# A nanobody against a MalT-like TPR protein

The starting design is a 123-residue nanobody that rests its CDR2 and CDR3 loops against a helical surface of its target, a MalT-like TPR region domain-containing protein from Rhizobium sp. Root1220. Every structure and binding effect described here is predicted by computation, not measured.

Target, possibly one domain of the full protein: MLEDLKSIGQVTEALDVVERTVRNIELKGDVLYMPELLRVNGDLLLTNSAHHEEAEERFLQSIDMSRVQGALGWQIRAANDLAELMVANRRFDDARNLLQPLFNQFAEGAETAELKRARLLLTS

Starting binder: QVQLQESGGGLVQAGGSLRLSCAASGQTFSIATMGWFRQAPGKEREFVALIHTELGLTYYADSVQGRFTISRDNAETTVYLQMNSLKPEDTAVYYCAAARVFVRRREEKYQYWGQGTQVTVSS

This is the structural model for those sequences.
């Protein structure tokens, strides 16, 4: 019980820090790392509080920014997080439509952790 | 700068259908979300439907789920709201809205708004 409470407090603190960091970057306009921060923001929302709609919003923002930046690795990472959330909510067609086109953009035989995760999500 | 123009509103009998259009012009390349809100007399404006422009994901208010369909013309920045099985409680001014980031139903996050089009459903 005490460790559970400490873990929850640590996640809440991390969420506060990440959201403040996102706001500061938006004000300054240096958005290079914003896609990964938005993905982490979404993950923390799910871990701490099960805010599924807000987490999905963060993941989509991360995916859109990654696409515009040409950051395919960040794009597939955030897409995996969203697809996992979609599968958990029984939105299987949405998850497949999200992941399959991204997965197809990687070179044949590529086996990064992100691609292995995407393959598992596409077969679930 | 983005400009939104609604069309297709009008008077229709209950059970009927209408199709609303929203044409976006200007700097539309970076629009991530387009959607519809409505405001009935004496009520707060409420979310109706939205579409994610790149992925085509759609989201609906519970009150219109199964009756309304939002879609987008991929060749142009035009969004449609097909409204079937209309009820008198659907009577409202319908507003098109757009944002440069993905947003769901929080209207304060939408950056661009149309002038609105009246939909009246008679018994």
């Amino acid at each position: 019980m005490l460790e559970d409470l400490k873990s929850i407090g640590q996640v809440t603190e991390a969420l506060d820090v990440v959201e403040r960091t996102v706001r500061n970057i938006e004000l300054k306009g240096d958005v290079l790392y914003m896609p990964e921060l938005l993905r982490v923001n979404g993950d923390l929302l799910l871990t701490n509080s099960a805010h599924h709609e807000e987490a999905e919003e963060r993941f989509l923002q991360s995916i859109d920014m990654s696409r515009v930046q040409g950051a395919l690795g960040w794009q597939i990472r955030a897409a995996n997080d969203l697809a996992e959330l979609m599968v958990a909510n029984r939105r299987f067609d949405d998850a497949r439509n999200l992941l399959q086109p991204l997965f197809n953009q990687f070179a044949e035989g590529a086996e990064t952790a992100e691609l292995k995760r995407a393959r598992l999500l596409l077969t679930s | 700068q983005v400009q939104l123009q609604e069309s297709g509103g009008g008077l229709v009998q209950a059970g009927g259908s209408l199709r609303l259009s929203c044409a976006a012009s200007g700097q539309t390349f970076s629009i991530a979300t387009m959607g519809w809100f409505r405001q009935a007399p004496g009520k707060e404006r409420e979310f109706v439907a939205l579409i994610h422009t790149e992925l085509g994901l759609t989201y609906y208010a519970d009150s219109v789920q199964g009756r309304f369909t939002i879609s987008r013309d991929n060749a142009e920045t035009t969004v449609y709201l097909q409204m079937n099985s209309l009820k008198p409680e659907d009577t409202a001014v319908y507003y098109c809205a757009a944002a440069r980031v993905f947003v769901r139903r929080r209207e304060e996050k939408y950056q661009y708004w149309g002038q609105g089009t009246q939909v009246t459903v008679s018994s």

Numbering runs sequentially along each chain, without an antibody scheme. In CDR2, binder H52, L55 and L57 cover a largely nonpolar patch that includes target L60, M86 and L98, while binder E54 and Y59 meet target R67 and E56. In CDR3, binder F102 also lies on target L60, and binder R104 and R106 pair with the target's acidic E53 and E57. Each design is built on the current lead, the best so far, and compared with it.

## Around target L60

What happens with F102->L? The binder's phenylalanine lies against target E57 and L60, and its backbone hydrogen-bonds to target Q61. Predicted binding is far weaker than for the starting design, and no reliable placement on the target emerges. Leucine is also hydrophobic, so the site probably needs the size or flat face of the ring.

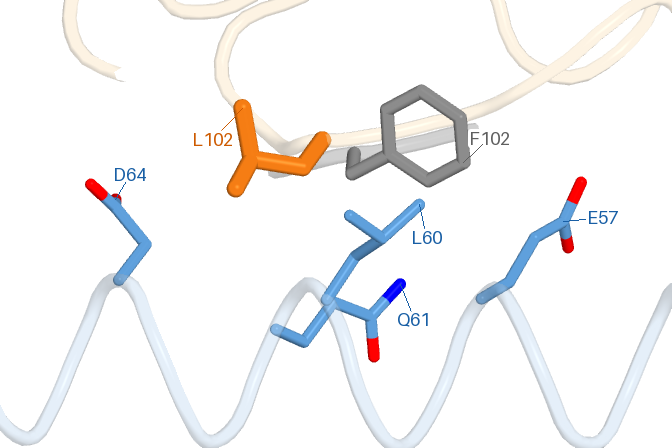
Binder F102->L beside target E57, L60, Q61 and D64, with the old side chain gray, the new one orange and target residues blue. The close-ups each come from a single predicted structure, whose polar contacts are dashed; the discussion ignores those that don't recur across predictions.

How does F102->H fare, with a different ring over target E57 and L60? This design is a much poorer predicted binder, and its position on the target is uncertain. Histidine is flat but smaller and more polar, which suggests that a ring alone is not enough beside the target's leucine.

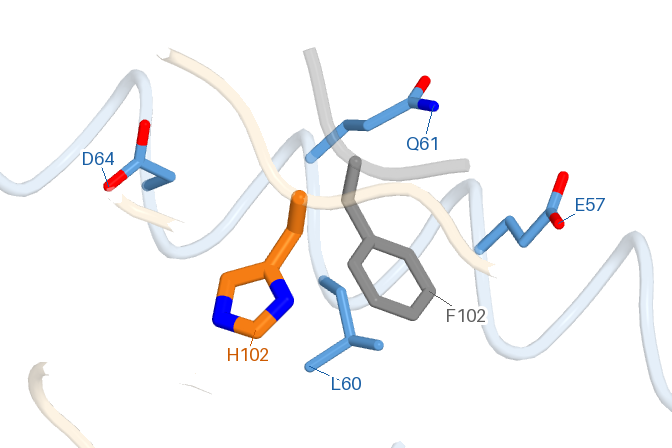
Binder F102->H with target E57, L60, Q61 and D64.

What comes of pairing L57->M with F102->L? Binder L57 nestles against target L60, M86 and D94, sharing L60 with binder F102. Predicted binding is again far weaker, with no dependable model of the complex. F102->L does similar harm alone, so little can be learned about the methionine.

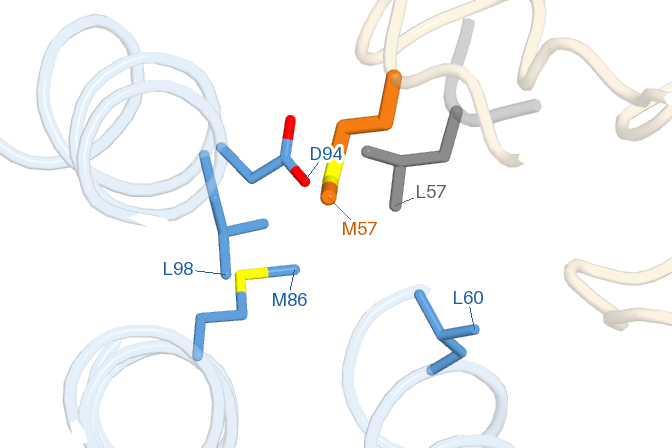
Binder L57->M among target L60, M86, D94 and L98.

And L57->I together with V103->K? Binder L57 sits on the patch around target L60 and M86, while binder V103 only grazes target E57. The result is a poorer predicted binder whose contacts cannot be trusted. Isoleucine branches closer to the backbone and may fit the patch less well, but the lysine could equally be responsible.

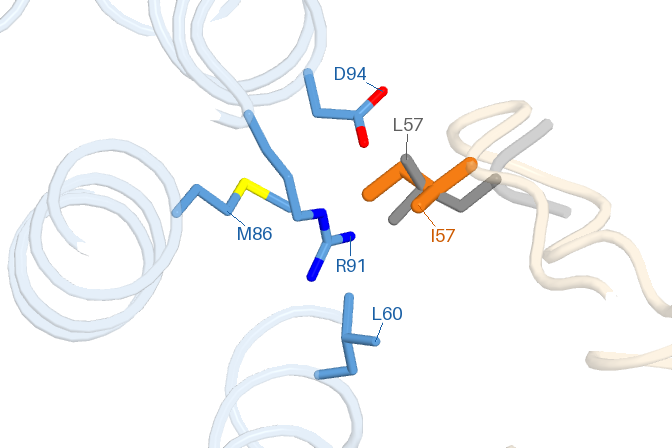
Binder L57->I near target L60, M86, R91 and D94.

What does H52->R do? The binder's histidine leans on target L60 and hydrogen-bonds to target D64. Predicted binding becomes much weaker, and the nanobody finds no convincing seat. Arginine could in principle pair with aspartate, but it is probably too long for a place where a compact ring serves both a nonpolar and a polar neighbor.

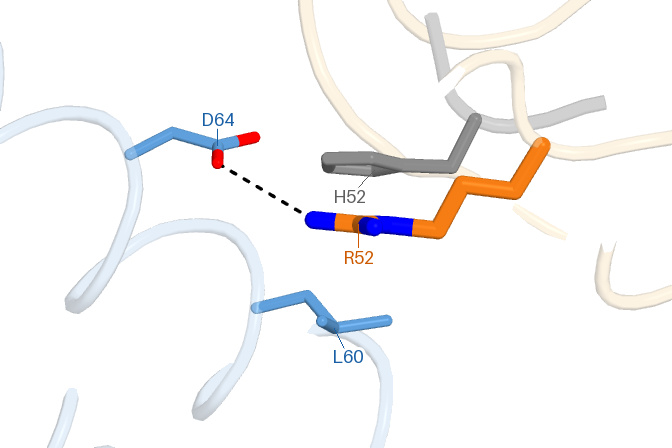
Binder H52->R beside target L60 and D64.

## The flanks of CDR2 and CDR3

What follows from V103->W, at a binder position that just brushes target E57? Predicted binding is about the same, so the starting design remains the current lead. The tryptophan lies on target Q61 and M65, binder V101 meets target Q61 and D64, and the backbone of binder R100 hydrogen-bonds to target R67. However, binder E54 and R104 lose their packing against target R67 and E53, so gains and losses may cancel.

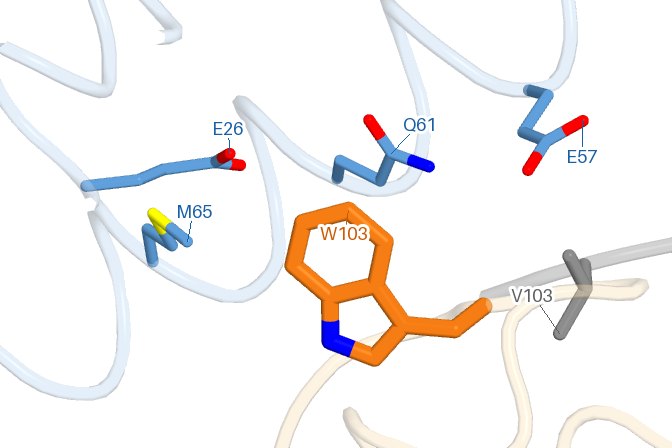
Binder V103->W with target E26, E57, Q61 and M65.

How do L55->I and F102->L behave together? Binder L55 touches target L98, and binder F102 covers target E57 and L60. The pair gives a far poorer predicted binder with no well-defined bound arrangement. Losing the phenylalanine is enough to account for this, leaving the effect of L55->I unknown.

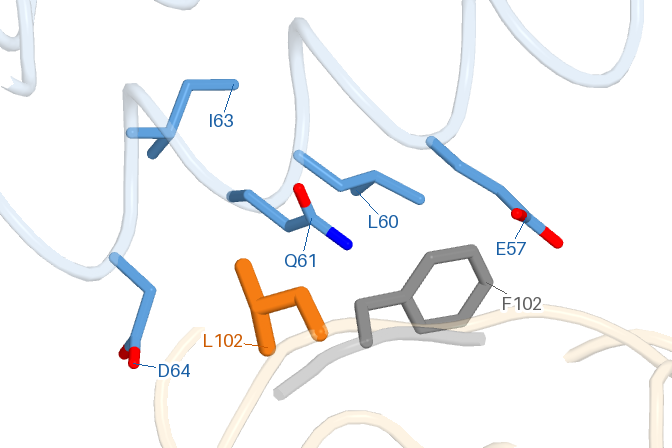
Binder F102->L near target E57, L60, Q61, I63 and D64.

What is the effect of R106->P? The binder's arginine forms a salt bridge with target E57 but also sits near the like charge of target R58. Predicted binding is essentially unchanged, and the substitution is not kept. Proline makes no lasting target contact, while binder A32, V101 and the F102 backbone pick up contacts with target D64. The salt bridge may be worth little with a repelling charge so close.

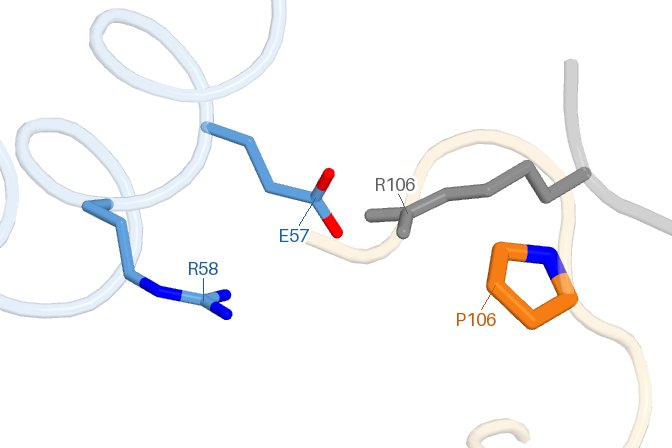
Binder R106->P beside target E57 and R58.

What about Y59->N, where the binder's tyrosine both rests on target E56 and hydrogen-bonds to it? Predicted binding stays roughly level, and the current lead stands. Asparagine has no stable hold on the target, and binder L57 loses its packing with target M86 and D94. New contacts may compensate: binder A32 and V101 reach target D64, and the backbone of binder F29 bonds to target R67.

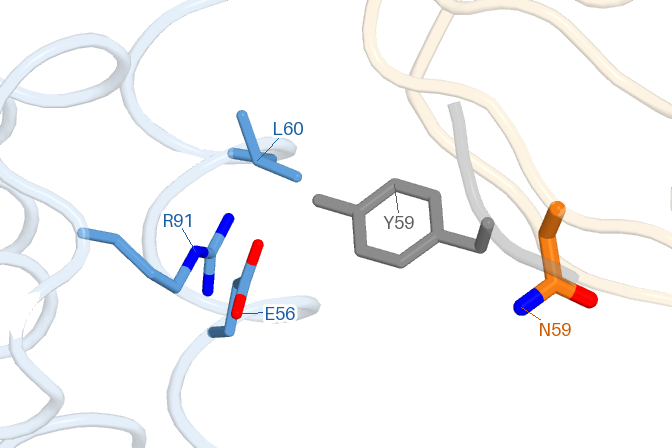
Binder Y59->N with target E56, L60 and R91.

How does the interface respond to L55->W, which enlarges the binder residue lying against target L98? Predicted binding is far weaker, and the complex cannot be modelled with confidence. A plausible reading is that the space accommodates a leucine but not a bulky double ring.

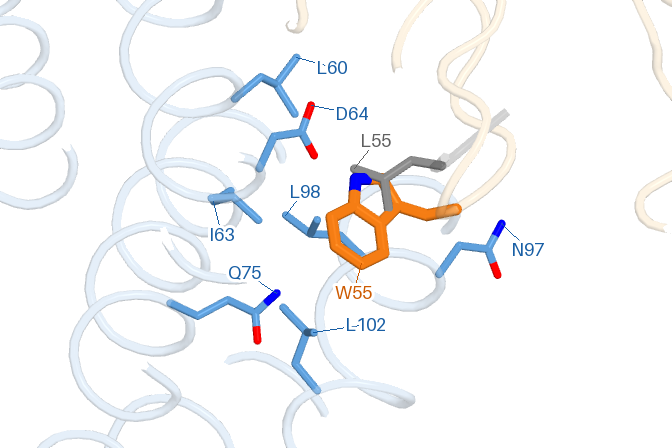
Binder L55->W among target residues including L60, I63, N97 and L98.

## Along CDR3 and its neighbors

What do V101->I and R106->K do together? Binder V101 has no persistent target contact, and binder R106 pairs with target E57 near R58. This design is a better predicted binder and becomes the current lead, carrying both substitutions forward. The isoleucine lightly touches target D64, and the lysine holds no steady contact. These contacts do not explain the gain, and neither substitution can be credited alone.

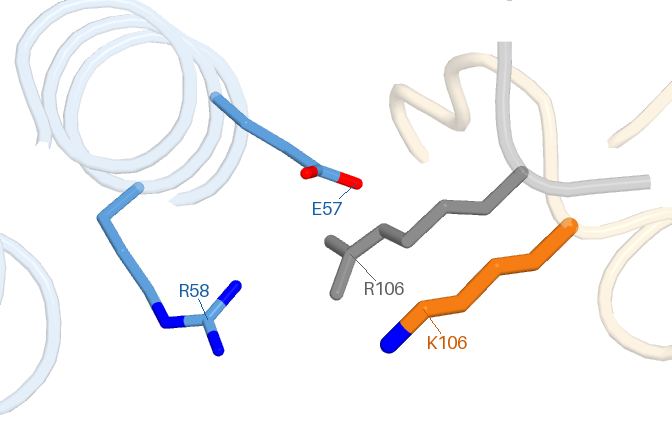
Binder R106->K next to target E57 and R58.

Where does Y59->T with R104->A take this new lead? Here binder Y59 packs and hydrogen-bonds with target E56, and binder R104 lies along target E53. Predicted binding is much weaker, with no trustworthy placement. Since asparagine is tolerated at position 59 in the starting design, suspicion falls on the lost arginine, although threonine may behave differently.

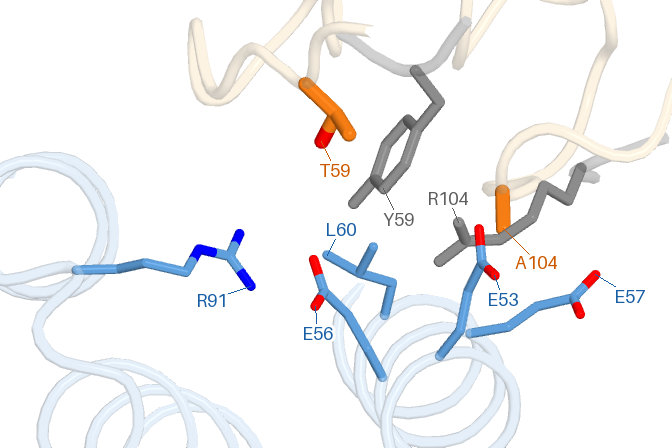
Binder R104->A and Y59->T with target E53, E56, E57, L60 and R91.

What happens with R105->G, at a binder residue that keeps no regular contact with the target? Predicted binding is stronger, and the glycine joins the current lead. It makes no lasting contact either, but binder H52 regains the packing on target L60 seen in the starting design. The effect is probably indirect: glycine may let the loop settle differently, or removing a charge may ease repulsion among the binder's basic residues.

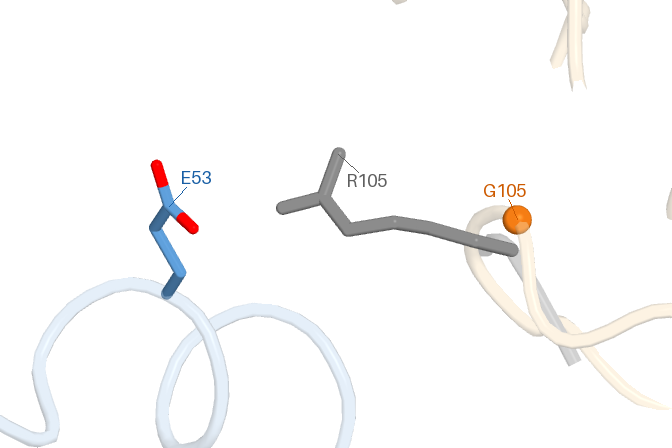
Binder R105->G with target E53.

Does anything change with R100->V, which replaces another binder arginine lacking a steady target partner? The design is a poorer predicted binder, so R100 stays. Valine does not engage the target, and binder H52, L57 and Y59 lose packing on target L60, M86 and E56, respectively. Binder A32 and the F102 backbone gain contacts with target D64, and binder K109 forms a salt bridge with target E26. These apparently do not repay the loosening of CDR2.

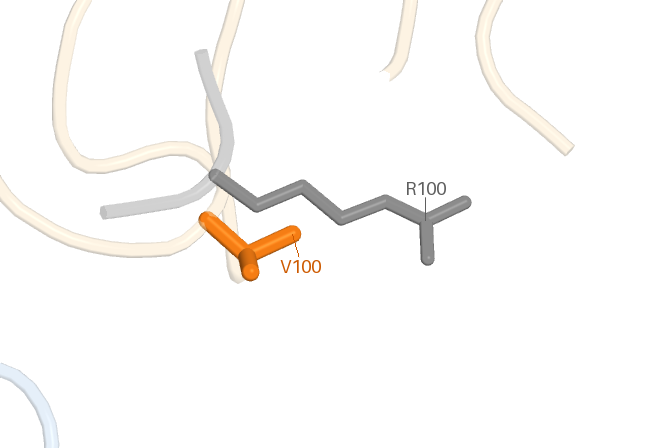
Binder R100->V, with no target residue near enough to be drawn.

## From CDR1 across the central patch

What does A32->P bring to CDR1, where the binder's alanine skims target D64? Predicted binding is stronger, and this design becomes the current lead. Proline touches D64 just as lightly, while binder R104 recovers its salt bridge with target E53. Proline restricts the backbone and may steady the loops, though its own contact does not explain the gain.

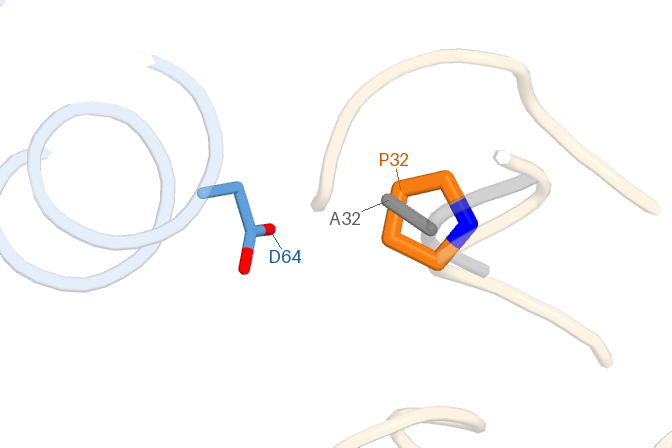
Binder A32->P beside target D64.

How do F102->W and V103->F fare as a pair? Binder F102 sits on target E57 and L60 with a backbone bond to Q61, and binder V103 grazes target E57 and Q61. They make a far poorer predicted binder, with no clear docking position. Two enlarged neighbors may crowd the helix. Position 103 accepts tryptophan in the starting design, which points toward F102->W without proving it.

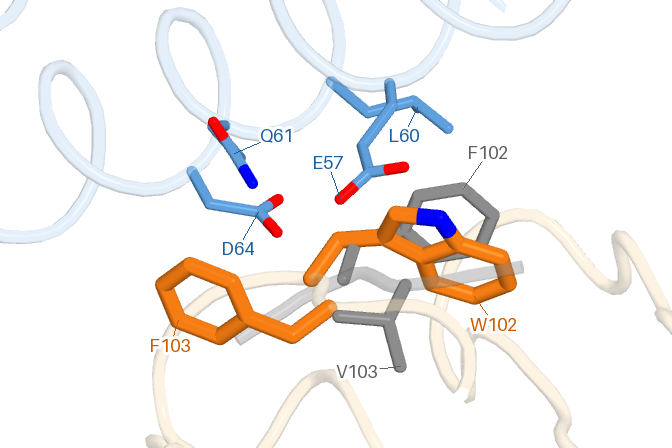
Binder F102->W and V103->F against target E57, L60, Q61 and D64.

What results from V103->Y with R104->S? Binder V103 has only glancing contacts, whereas binder R104 packs and forms a salt bridge with target E53, and its backbone bonds to target E57. Predicted binding turns much weaker. Serine keeps only the backbone bond, and tyrosine merely brushes target E57 and Q61. Binder P32 and I101 gain packing on target D64 and Q61, but binder H52 loses it on target L60. The lost hold on E53 is the likeliest cause, though it is not isolated.

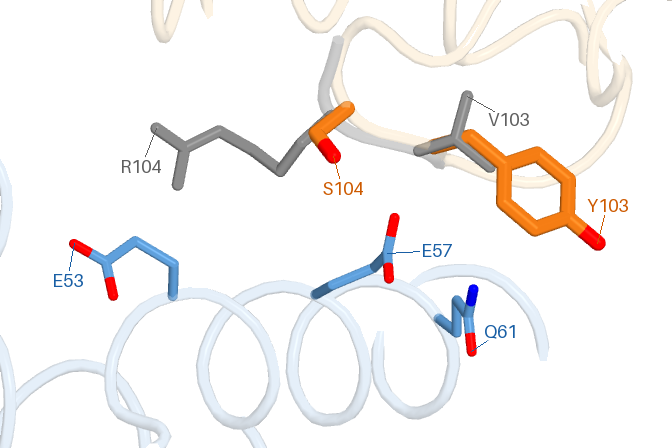
Binder R104->S and V103->Y with target E53, E57 and Q61.

And L57->T, at the binder leucine that spans target L60, M86 and D94? This is a much poorer predicted binder than the current lead. Threonine makes only faint contact with target R91 and D94. Being shorter and more polar, it probably leaves the nonpolar patch uncovered.

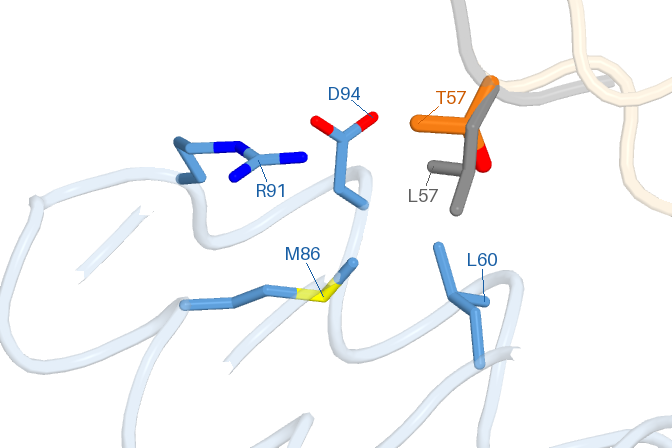
Binder L57->T near target L60, M86, R91 and D94.

## The whole interface

The best design overall carries A32->P, V101->I, R105->G and R106->K. It is a far better predicted binder than the starting design, and its interface is modelled with moderate confidence.

Final binder: QVQLQESGGGLVQAGGSLRLSCAASGQTFSIPTMGWFRQAPGKEREFVALIHTELGLTYYADSVQGRFTISRDNAETTVYLQMNSLKPEDTAVYYCAAARIFVRGKEEKYQYWGQGTQVTVSS

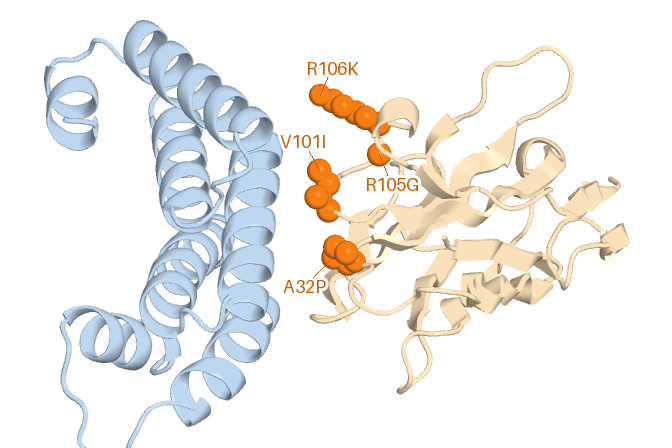
The final complex, with the target pale blue, the binder pale orange and the side chains that differ from the start as orange spheres.

The predictions favor a binder that covers target L60 with closely fitted side chains: phenylalanine at binder position 102, leucine at 57, and at 52 a compact histidine that also hydrogen-bonds to target D64. Around this core they favor leucine at binder position 55 against target L98 and, on the evidence of paired substitutions, arginine at 104 against target E53. Binder E54 and Y59 complete the interface at target R67 and E56, although the first is untested and the second tolerates asparagine.

Predicted gains come from binder positions with little or no direct contact in the final design: proline at 32, glycine at 105, and isoleucine at 101 combined with lysine at 106. Such positions are not all free to change, as R100->V shows. The predictions argue against smaller or more polar side chains at 57 and 102, extra bulk at 52 and 55, and new peripheral contacts that come at the cost of packing on target L60.